# A Minibinder at the Strand Edge of a Bilophila Lytic Transglycosylase

A phenylalanine on an accessible strand marked this site on a lytic transglycosylase domain-containing protein from Bilophila. Its ring offered a nonpolar surface, and its backbone offered hydrogen bonds. All structures described here were modeled, and every effect on binding is a prediction drawn from them.

Target sequence: MNIDEILKNYNEAIALEASQTGLPERLIAAVIQVESAGNTHAIRFEPSFYTMVQREGFQTPAGVSKLTEFNARCFSWGLMQIMGQVARERGCTEPYLSALCEPATGIYWGCRQLAKCRDRFLKTYGWAAVTAAYNGGFGAVKKDGSFTNAHYPKAVLAALGGSWPD

Starting 63-residue minibinder: MSDDYITVILPLGDDPATVPEENDAPISLPRDMSPERREALVETAMEGFRQRGKKPTLRRVEE

Structure prediction before any mutation:
């Protein structure tokens, strides 16, 4: 699914969260294209965050086992592949993090994380750094402006047709 | 890194109110994970989809 098809299929949620966050609609769609190719039920286990989630600890929603919540925090969920731990840090209170596979919910929390990356990096390092931070965390953007995950911003730029938004 | 992952397809059940392409959940998991841990992660995903009203199975639905 290309970004034009993604904008067609998920336009209401994308337009709403673009309006609420100030993010460009096409950027949101390009991140969705790179992260899930528009498959709202895509999930991915993120083993590199396993130790951090355990060390930081977490509250378990009522009726959800500790193991279920722990594992779910270590998944990236849905259209924007928002990590469960990240969604919780931003204020997601859904009892089951699989709710992030619902298009409206996933785009809501994914855009909050993307907007946080924008607020941190856009002014100094540009949109490429914003997308690198979305995928790899703030530490992916080095002080010299290089990225530990340089293939990710390149993929987003390609999905946009070769130009970052204004 | 993509060589380090496999994809497990989790069919979510047939729902006449949904489009066919949304009937599957692709789950990306590390290739070199123990079978027991992989099963636990798949079960976490299945539990989560059941709570969203889906009917996941362990295997892709064959045509």
């Amino acid at each position: 699914m290309n970004i034009d098809e993604i904008l067609k299929n998920y336009n209401e949620a994308i337009a709403l969260e673009a309006s609420q966050t100030g993010l460009p609609e096409r950027l949101i769609a390009a991140v969705i294209q790179v992260e899930s190719a528009g498959n709202t039920h895509a999930i991915r286990f993120e083993p590199s965050f396993y130790t951090m989630v355990q060390r930081e600890g977490f509250q378990t929603p009522a009726g959800v086992s500790k193991l279920t919540e722990f594992n779910a925090r270590c998944f990236s969920w849905g259209l924007m592949q928002i990590m469960g731990q990240v969604a919780r840090e931003r204020g997601c209170t859904e009892p089951y993090l699989s709710a992030l596979c619902e298009p409206a919910t996933g785009i809501y929390w994914g855009c909050r994380q993307l907007a946080k990356c924008r607020d941190r990096f856009l002014k100094t390092y540009g949109w490429a750094a914003v997308t690198a931070a979305y995928n790899g965390g703030f530490g992916a953007v080095k002080k010299d402006g290089s990225f530990t995950n340089a293939h990710y911003p390149k993929a987003v730029l390609a999905a946009l047709g070769g130009s970052w938004p204004d | 890194m993509s060589d380090d992952y496999i994809t497990v397809i989790l069919p979510l059940g047939d729902d006449p109110a949904t489009v066919p392409e949304e009937n599957d959940a692709p789950i990306s998991l590390p290739r070199d994970m123990s079978p027991e841990r992989r099963e636990a992660l798949v079960e976490t995903a299945m539990e989560g989809f059941r709570q969203r009203g889906k009917k996941p199975t362990l295997r892709r639905v064959e045509e």

The binder's second strand paired through S28 with that phenylalanine, the target's F45, and through P26 and S28 with the target's I43. The binder's helix lay across the target's N71 and F75 and reached toward Y96 and S98. Each round made substitutions in the best design so far, called the reference.

## The strand edge and its flanks

Round 1 placed M1Y at the binder's N-terminus and Y5L in its first strand, which was predicted to decrease affinity sharply. M1 had only grazed the target's R44, whereas Y5 had rested against R44 and hydrogen-bonded to the F45 backbone. No reliable pose emerged for the variant. Leucine lacks tyrosine's ring and hydroxyl, a plausible cause, although M1Y may have contributed.

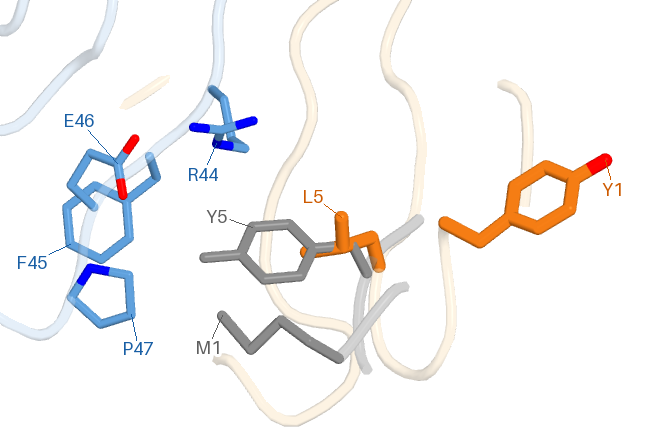
Y5L and M1Y near target R44, F45, E46 and P47, with old side chains in gray, new ones in orange and target residues in blue. Dashes in these pictures mark polar contacts in a single prediction; the text follows the consensus of the predictions, so the two can differ.

For round 2, with P26W in the second strand and Q51F in the helix, binding was expected to be weaker than the reference's. W26 added a backbone hydrogen bond to the target's H41 but gave up proline's contacts with N39 and A42. F51 lost glutamine's contact with the target's Y96. Neither large ring found a steady surface to replace the one vacated.

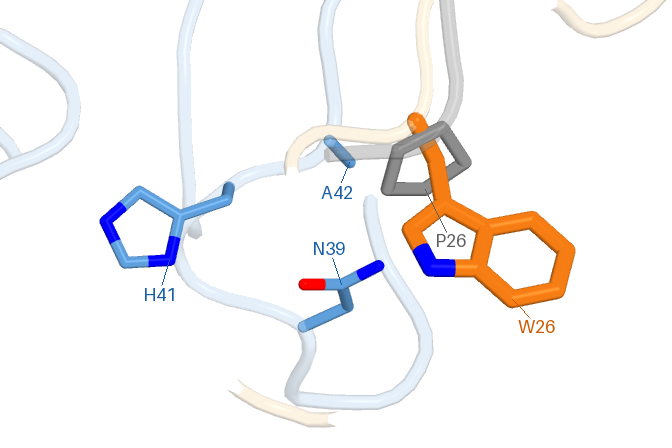
P26W beside target N39, H41 and A42.

Round 3 combined L12I in the first strand with E47Q in the helix, and the variant performed worse than the reference in the prediction. I12 still touched the target's H41. Q47 kept the hydrogen bond to the target's T68 and the contact with Y96, but no longer nestled against T68. Either altered branching or the lost charge could have mattered.

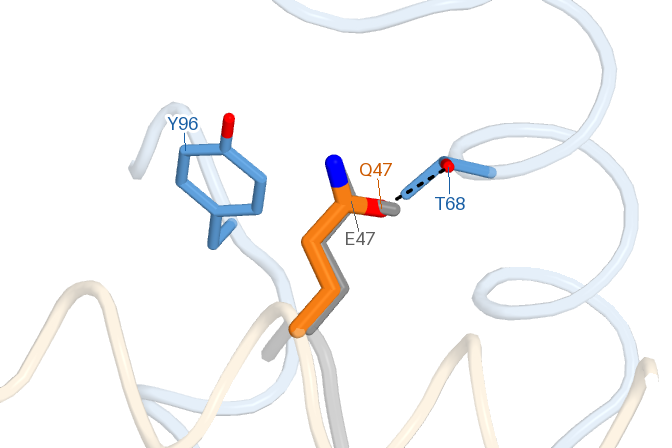
E47Q beside target T68 and Y96.

Round 4 introduced S2D near the N-terminus and R59I in the third strand, and all told the variant was predicted to bind more strongly. Neither position touched the target consistently before or after, so the contacts left the gain unexplained. Both substitutions entered the reference.

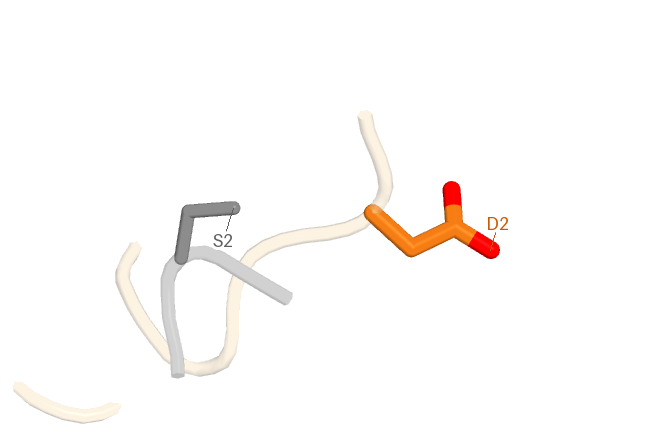
S2D, with the old binder overlaid on the new pose and no target residue close enough to draw.

## The helix face and the histidine loop

Round 5 tested L41F in the helix, which by the model's account likely diminished binding greatly. Like leucine, phenylalanine lay against the target's F45, N71 and F75, but the binder's Y5 lost its hydrogen bond to the F45 backbone. The larger, rigid ring may have crowded a space that leucine already filled.

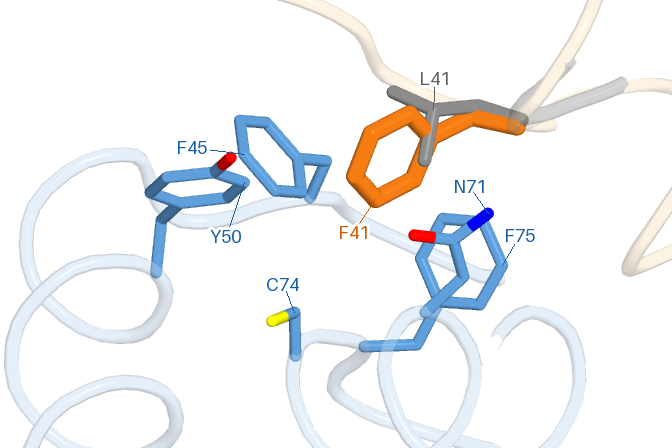
L41F among target F45, Y50, N71, C74 and F75.

Round 6 made the loop substitutions E21Q and E22L, leaving the binder about as good at holding the target, according to the prediction. Q21 preserved a backbone hydrogen bond to the target's N39. L22 touched N39 but surrendered glutamate's contact with T40 and its hydrogen bonds to the target's Y10 and H41. Those interactions seemed replaceable, and the reference stood.

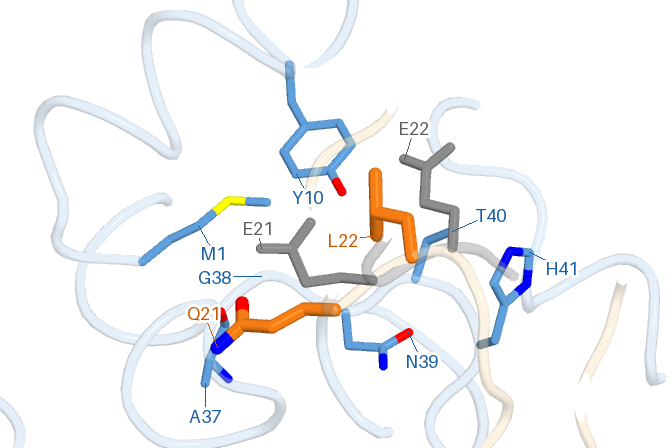
E21Q and E22L near the target's Y10 and its A37 to H41 stretch.

In round 7, K54T, in the loop after the helix, was predicted to decrease affinity substantially. Lysine had brushed the target's H41, while threonine made no lasting contact, and the binder's E22 lost its backbone bond to H41. These small changes hardly explained the penalty, though lysine's reach and positive charge may have counted.

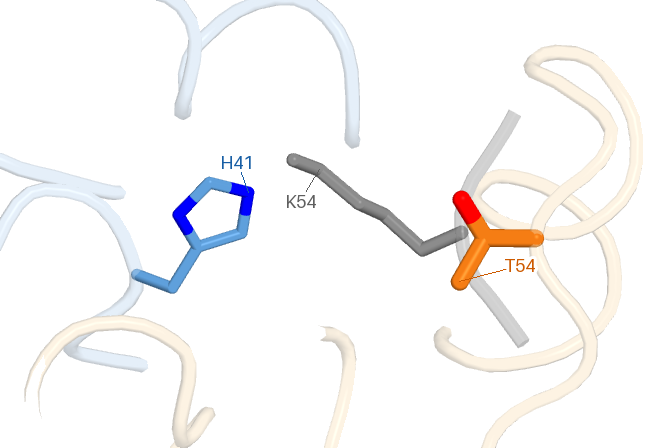
K54T near target H41.

For the L12F variant of round 8, binding was expected to be far weaker than the reference's. This first-strand position still met the target's H41, but the bond from the binder's E22 to H41 disappeared. The bulkier ring may have fitted poorly against the histidine.

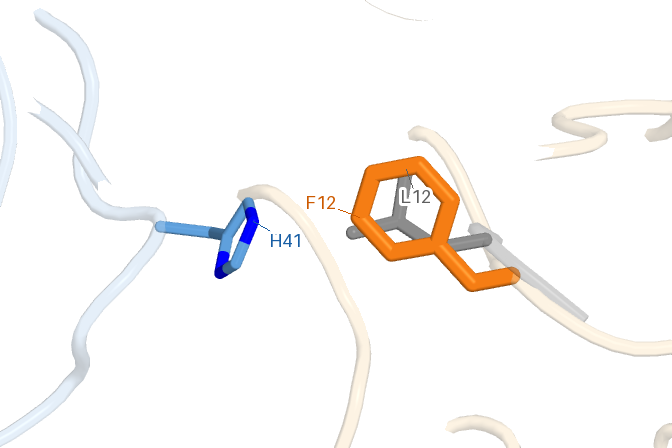
L12F beside target H41.

Round 9 joined S28D in the second strand to F49S in the helix, and the modeled variant performed far worse than the reference. S28 had paired with the backbone of the target's I43 and F45, and F49 had covered H41 and C101. No dependable pose remained. Aspartate is a poor strand former and serine cannot replace a ring's nonpolar surface, so either could have been responsible.

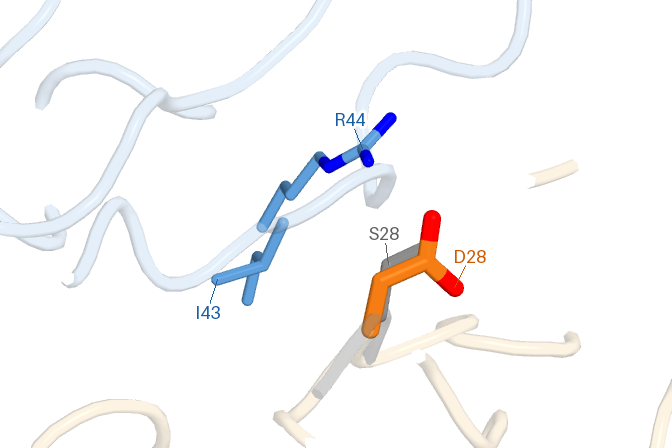
S28D beside target I43 and R44.

Round 10 tried L12V, and the variant was predicted to bind much more weakly. Valine still reached the target's H41, while the binder's E47 lost a hydrogen bond to Y96. With isoleucine, phenylalanine and valine all appearing in poorer designs, leucine's particular shape seemed to matter more than simply touching the histidine.

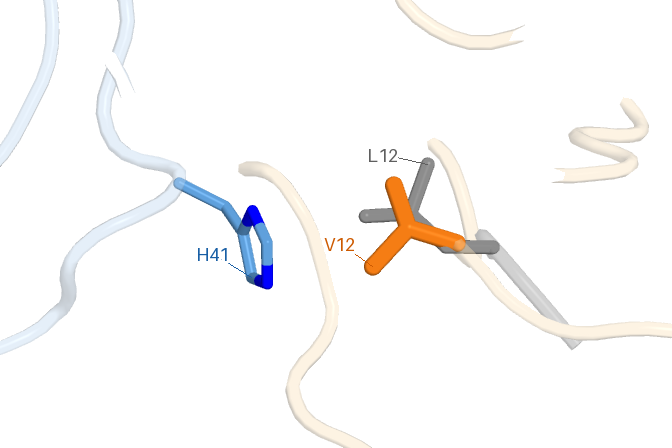
L12V beside target H41.

## Around I43, R44 and F75

Round 11 paired the strand substitutions Y5E and I27V, which the model suggested would greatly diminish binding. E5 lost tyrosine's hold on the target's R44 and F45, the shorter V27 fell away from I43, and the pose shifted. Glutamate formed no steady salt bridge with R44, so opposite charge did not replace the ring in this pairing.

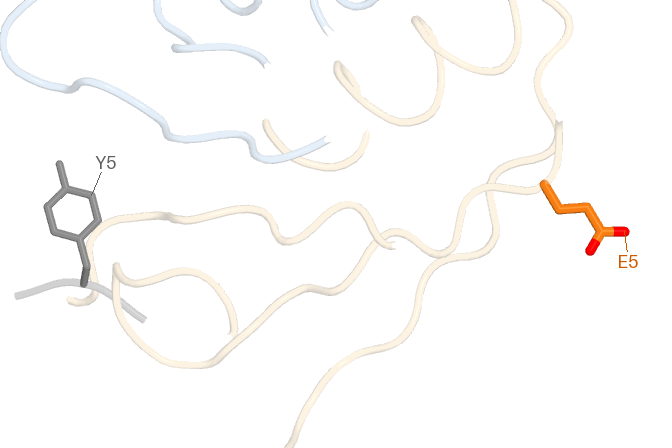
Y5E, with the old binder overlaid on the new pose and no target residue close enough to draw.

Round 12 brought D24R to the second strand and A45V to the helix, making the binder better at holding the target, according to the prediction. R24 only skimmed the target's N39, much as aspartate had. Alanine had scarcely reached the target's I43, but valine settled against I43, F75 and W77, and the binder's L29 also met F75. Filling this hydrophobic recess probably helped, although A45V was not tested alone. Both substitutions were carried forward.

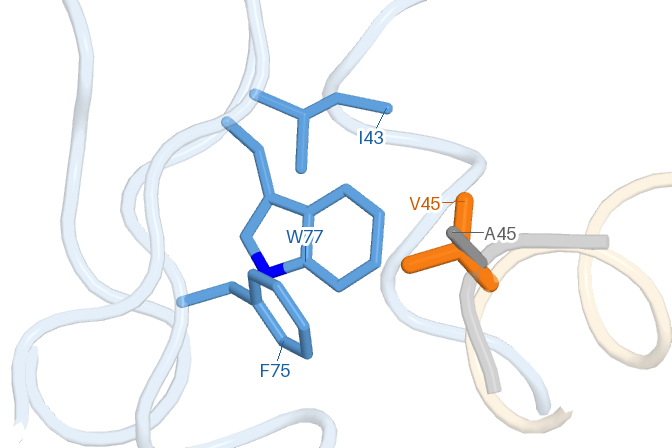
A45V among target I43, F75 and W77.

In round 13, Y5W in the first strand and M33F in a loop were predicted to leave affinity essentially unaltered. W5 retained the target's R44 and added P47, but lacked the hydrogen bond to F45. F33 touched the target's F45 as methionine had. Added ring surface may have offset the missing bond. The reference was unchanged.

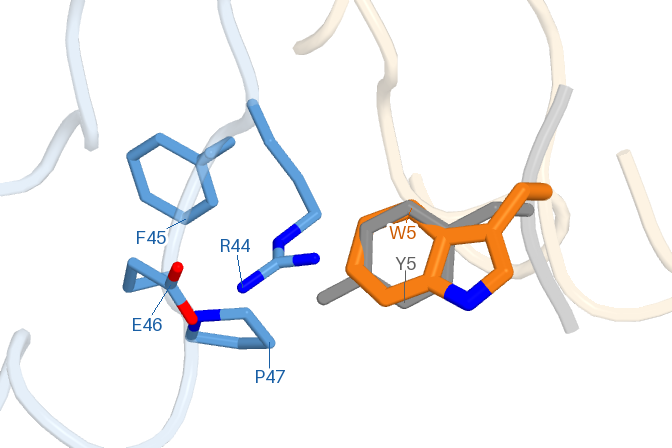
Y5W near target R44, F45, E46 and P47.

For round 14, L29N in the second strand, the expectation was much weaker binding than the reference's. Leucine had leaned on the target's F75, whereas asparagine found no steady partner. The pose moved, and the binder's Y5 and L12 lost their contacts. A polar amide probably suited this hydrophobic position poorly.

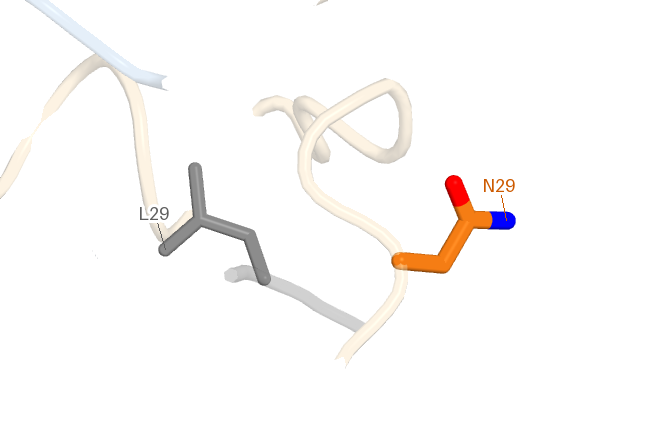
L29N, with the old binder overlaid on the new pose and no target residue close enough to draw.

## The first strand and the helix

Round 15 made P11A in the first strand, and the variant was computed to perform better than the reference. Neither residue engaged the target steadily, so contacts offered no explanation. Alanine restores a backbone NH and relaxes proline's constraint, which might have helped the strand position neighboring L12. P11A joined the reference.

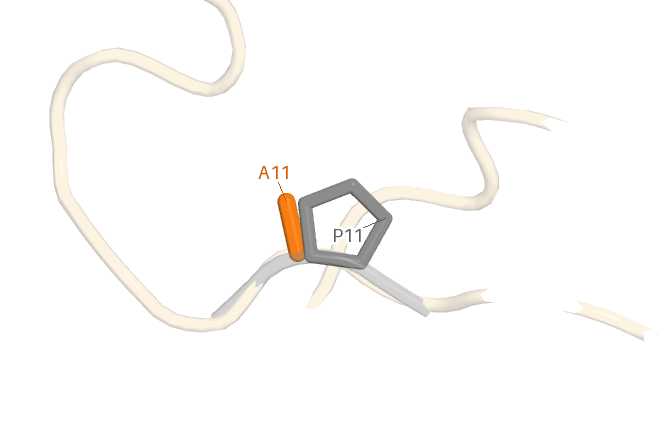
P11A, with no target residue close enough to draw.

Round 16 combined Y5F in the first strand with V45G in the helix, and overall the variant was predicted to bind far more weakly. F5 kept the target's R44 but lost the bond to F45. G45 abandoned F75 and W77 and only just reached I43. Since round 13 had tolerated losing that bond, the emptied recess and glycine's poor helix propensity were the likelier causes.

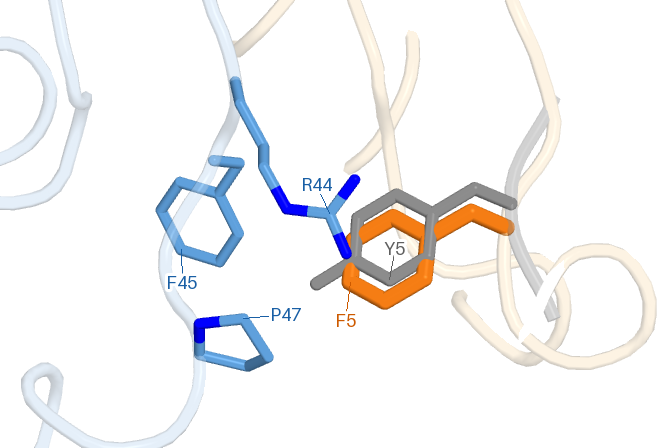
Y5F near target R44, F45 and P47.

Round 17 placed L41I and Q51F in the helix, which the model indicated would likely diminish binding severely. I41 kept the target's F45, N71 and F75, while F51 traded Y96 for H41. The binder's Y5 again lost its bond to F45, and V45 slipped off I43. Isoleucine's branching may have disturbed the fit, but Q51F had also featured in the weaker prediction of round 2.

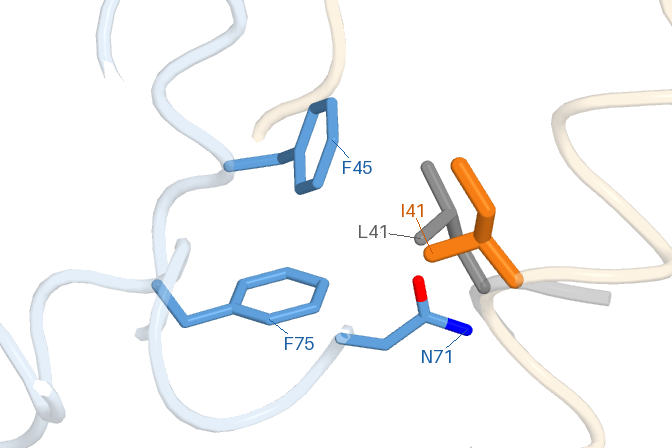
L41I among target F45, N71 and F75.

## What the site asked of a binder

The best design was the reference from round 15, carrying S2D, P11A, D24R, A45V and R59I. It was predicted to bind far better than the start, with a confidently modeled interface.

Final sequence: MDDDYITVILALGDDPATVPEENRAPISLPRDMSPERREALVETVMEGFRQRGKKPTLIRVEE

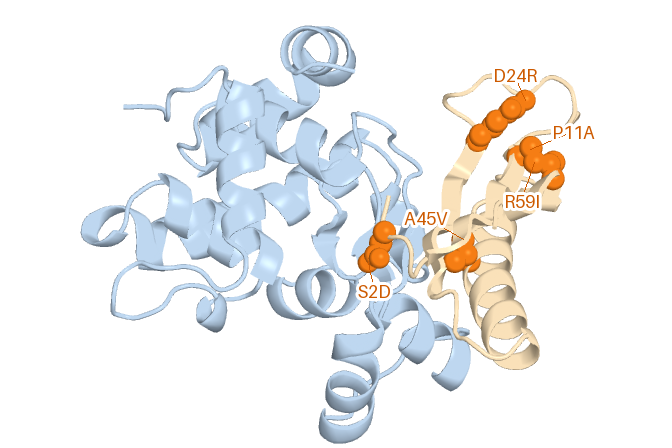
The final complex, with the target in pale blue, the binder in pale orange and side chains that differ from the start as orange spheres.

The predictions favored a binder strand paired with the target's I43 and F45, here through P26 and S28, and closely fitted hydrophobic side chains alongside it. These were the binder's L41 against F45 and F75, L29 against F75, and V45 in the recess of I43, F75 and W77. The target's H41 was best served by leucine at binder position 12, with F49 also covering it. The target's R44 appeared to suit tyrosine or tryptophan at position 5.

At the rim, the favored design kept the binder's Q51 against Y96 and long, positive side chains at positions 52 and 54. In its model, R52 and K54 formed salt bridges with the target's E102, and D2 formed one with R44.

The predictions argued against enlarging or rebranching the leucines at 12 and 41, making position 29 polar, or replacing K54 with threonine. With less certainty, because the substitutions came in pairs, they also disfavored glycine at 45, phenylalanine at 51, and removing the rings at 5 and 49.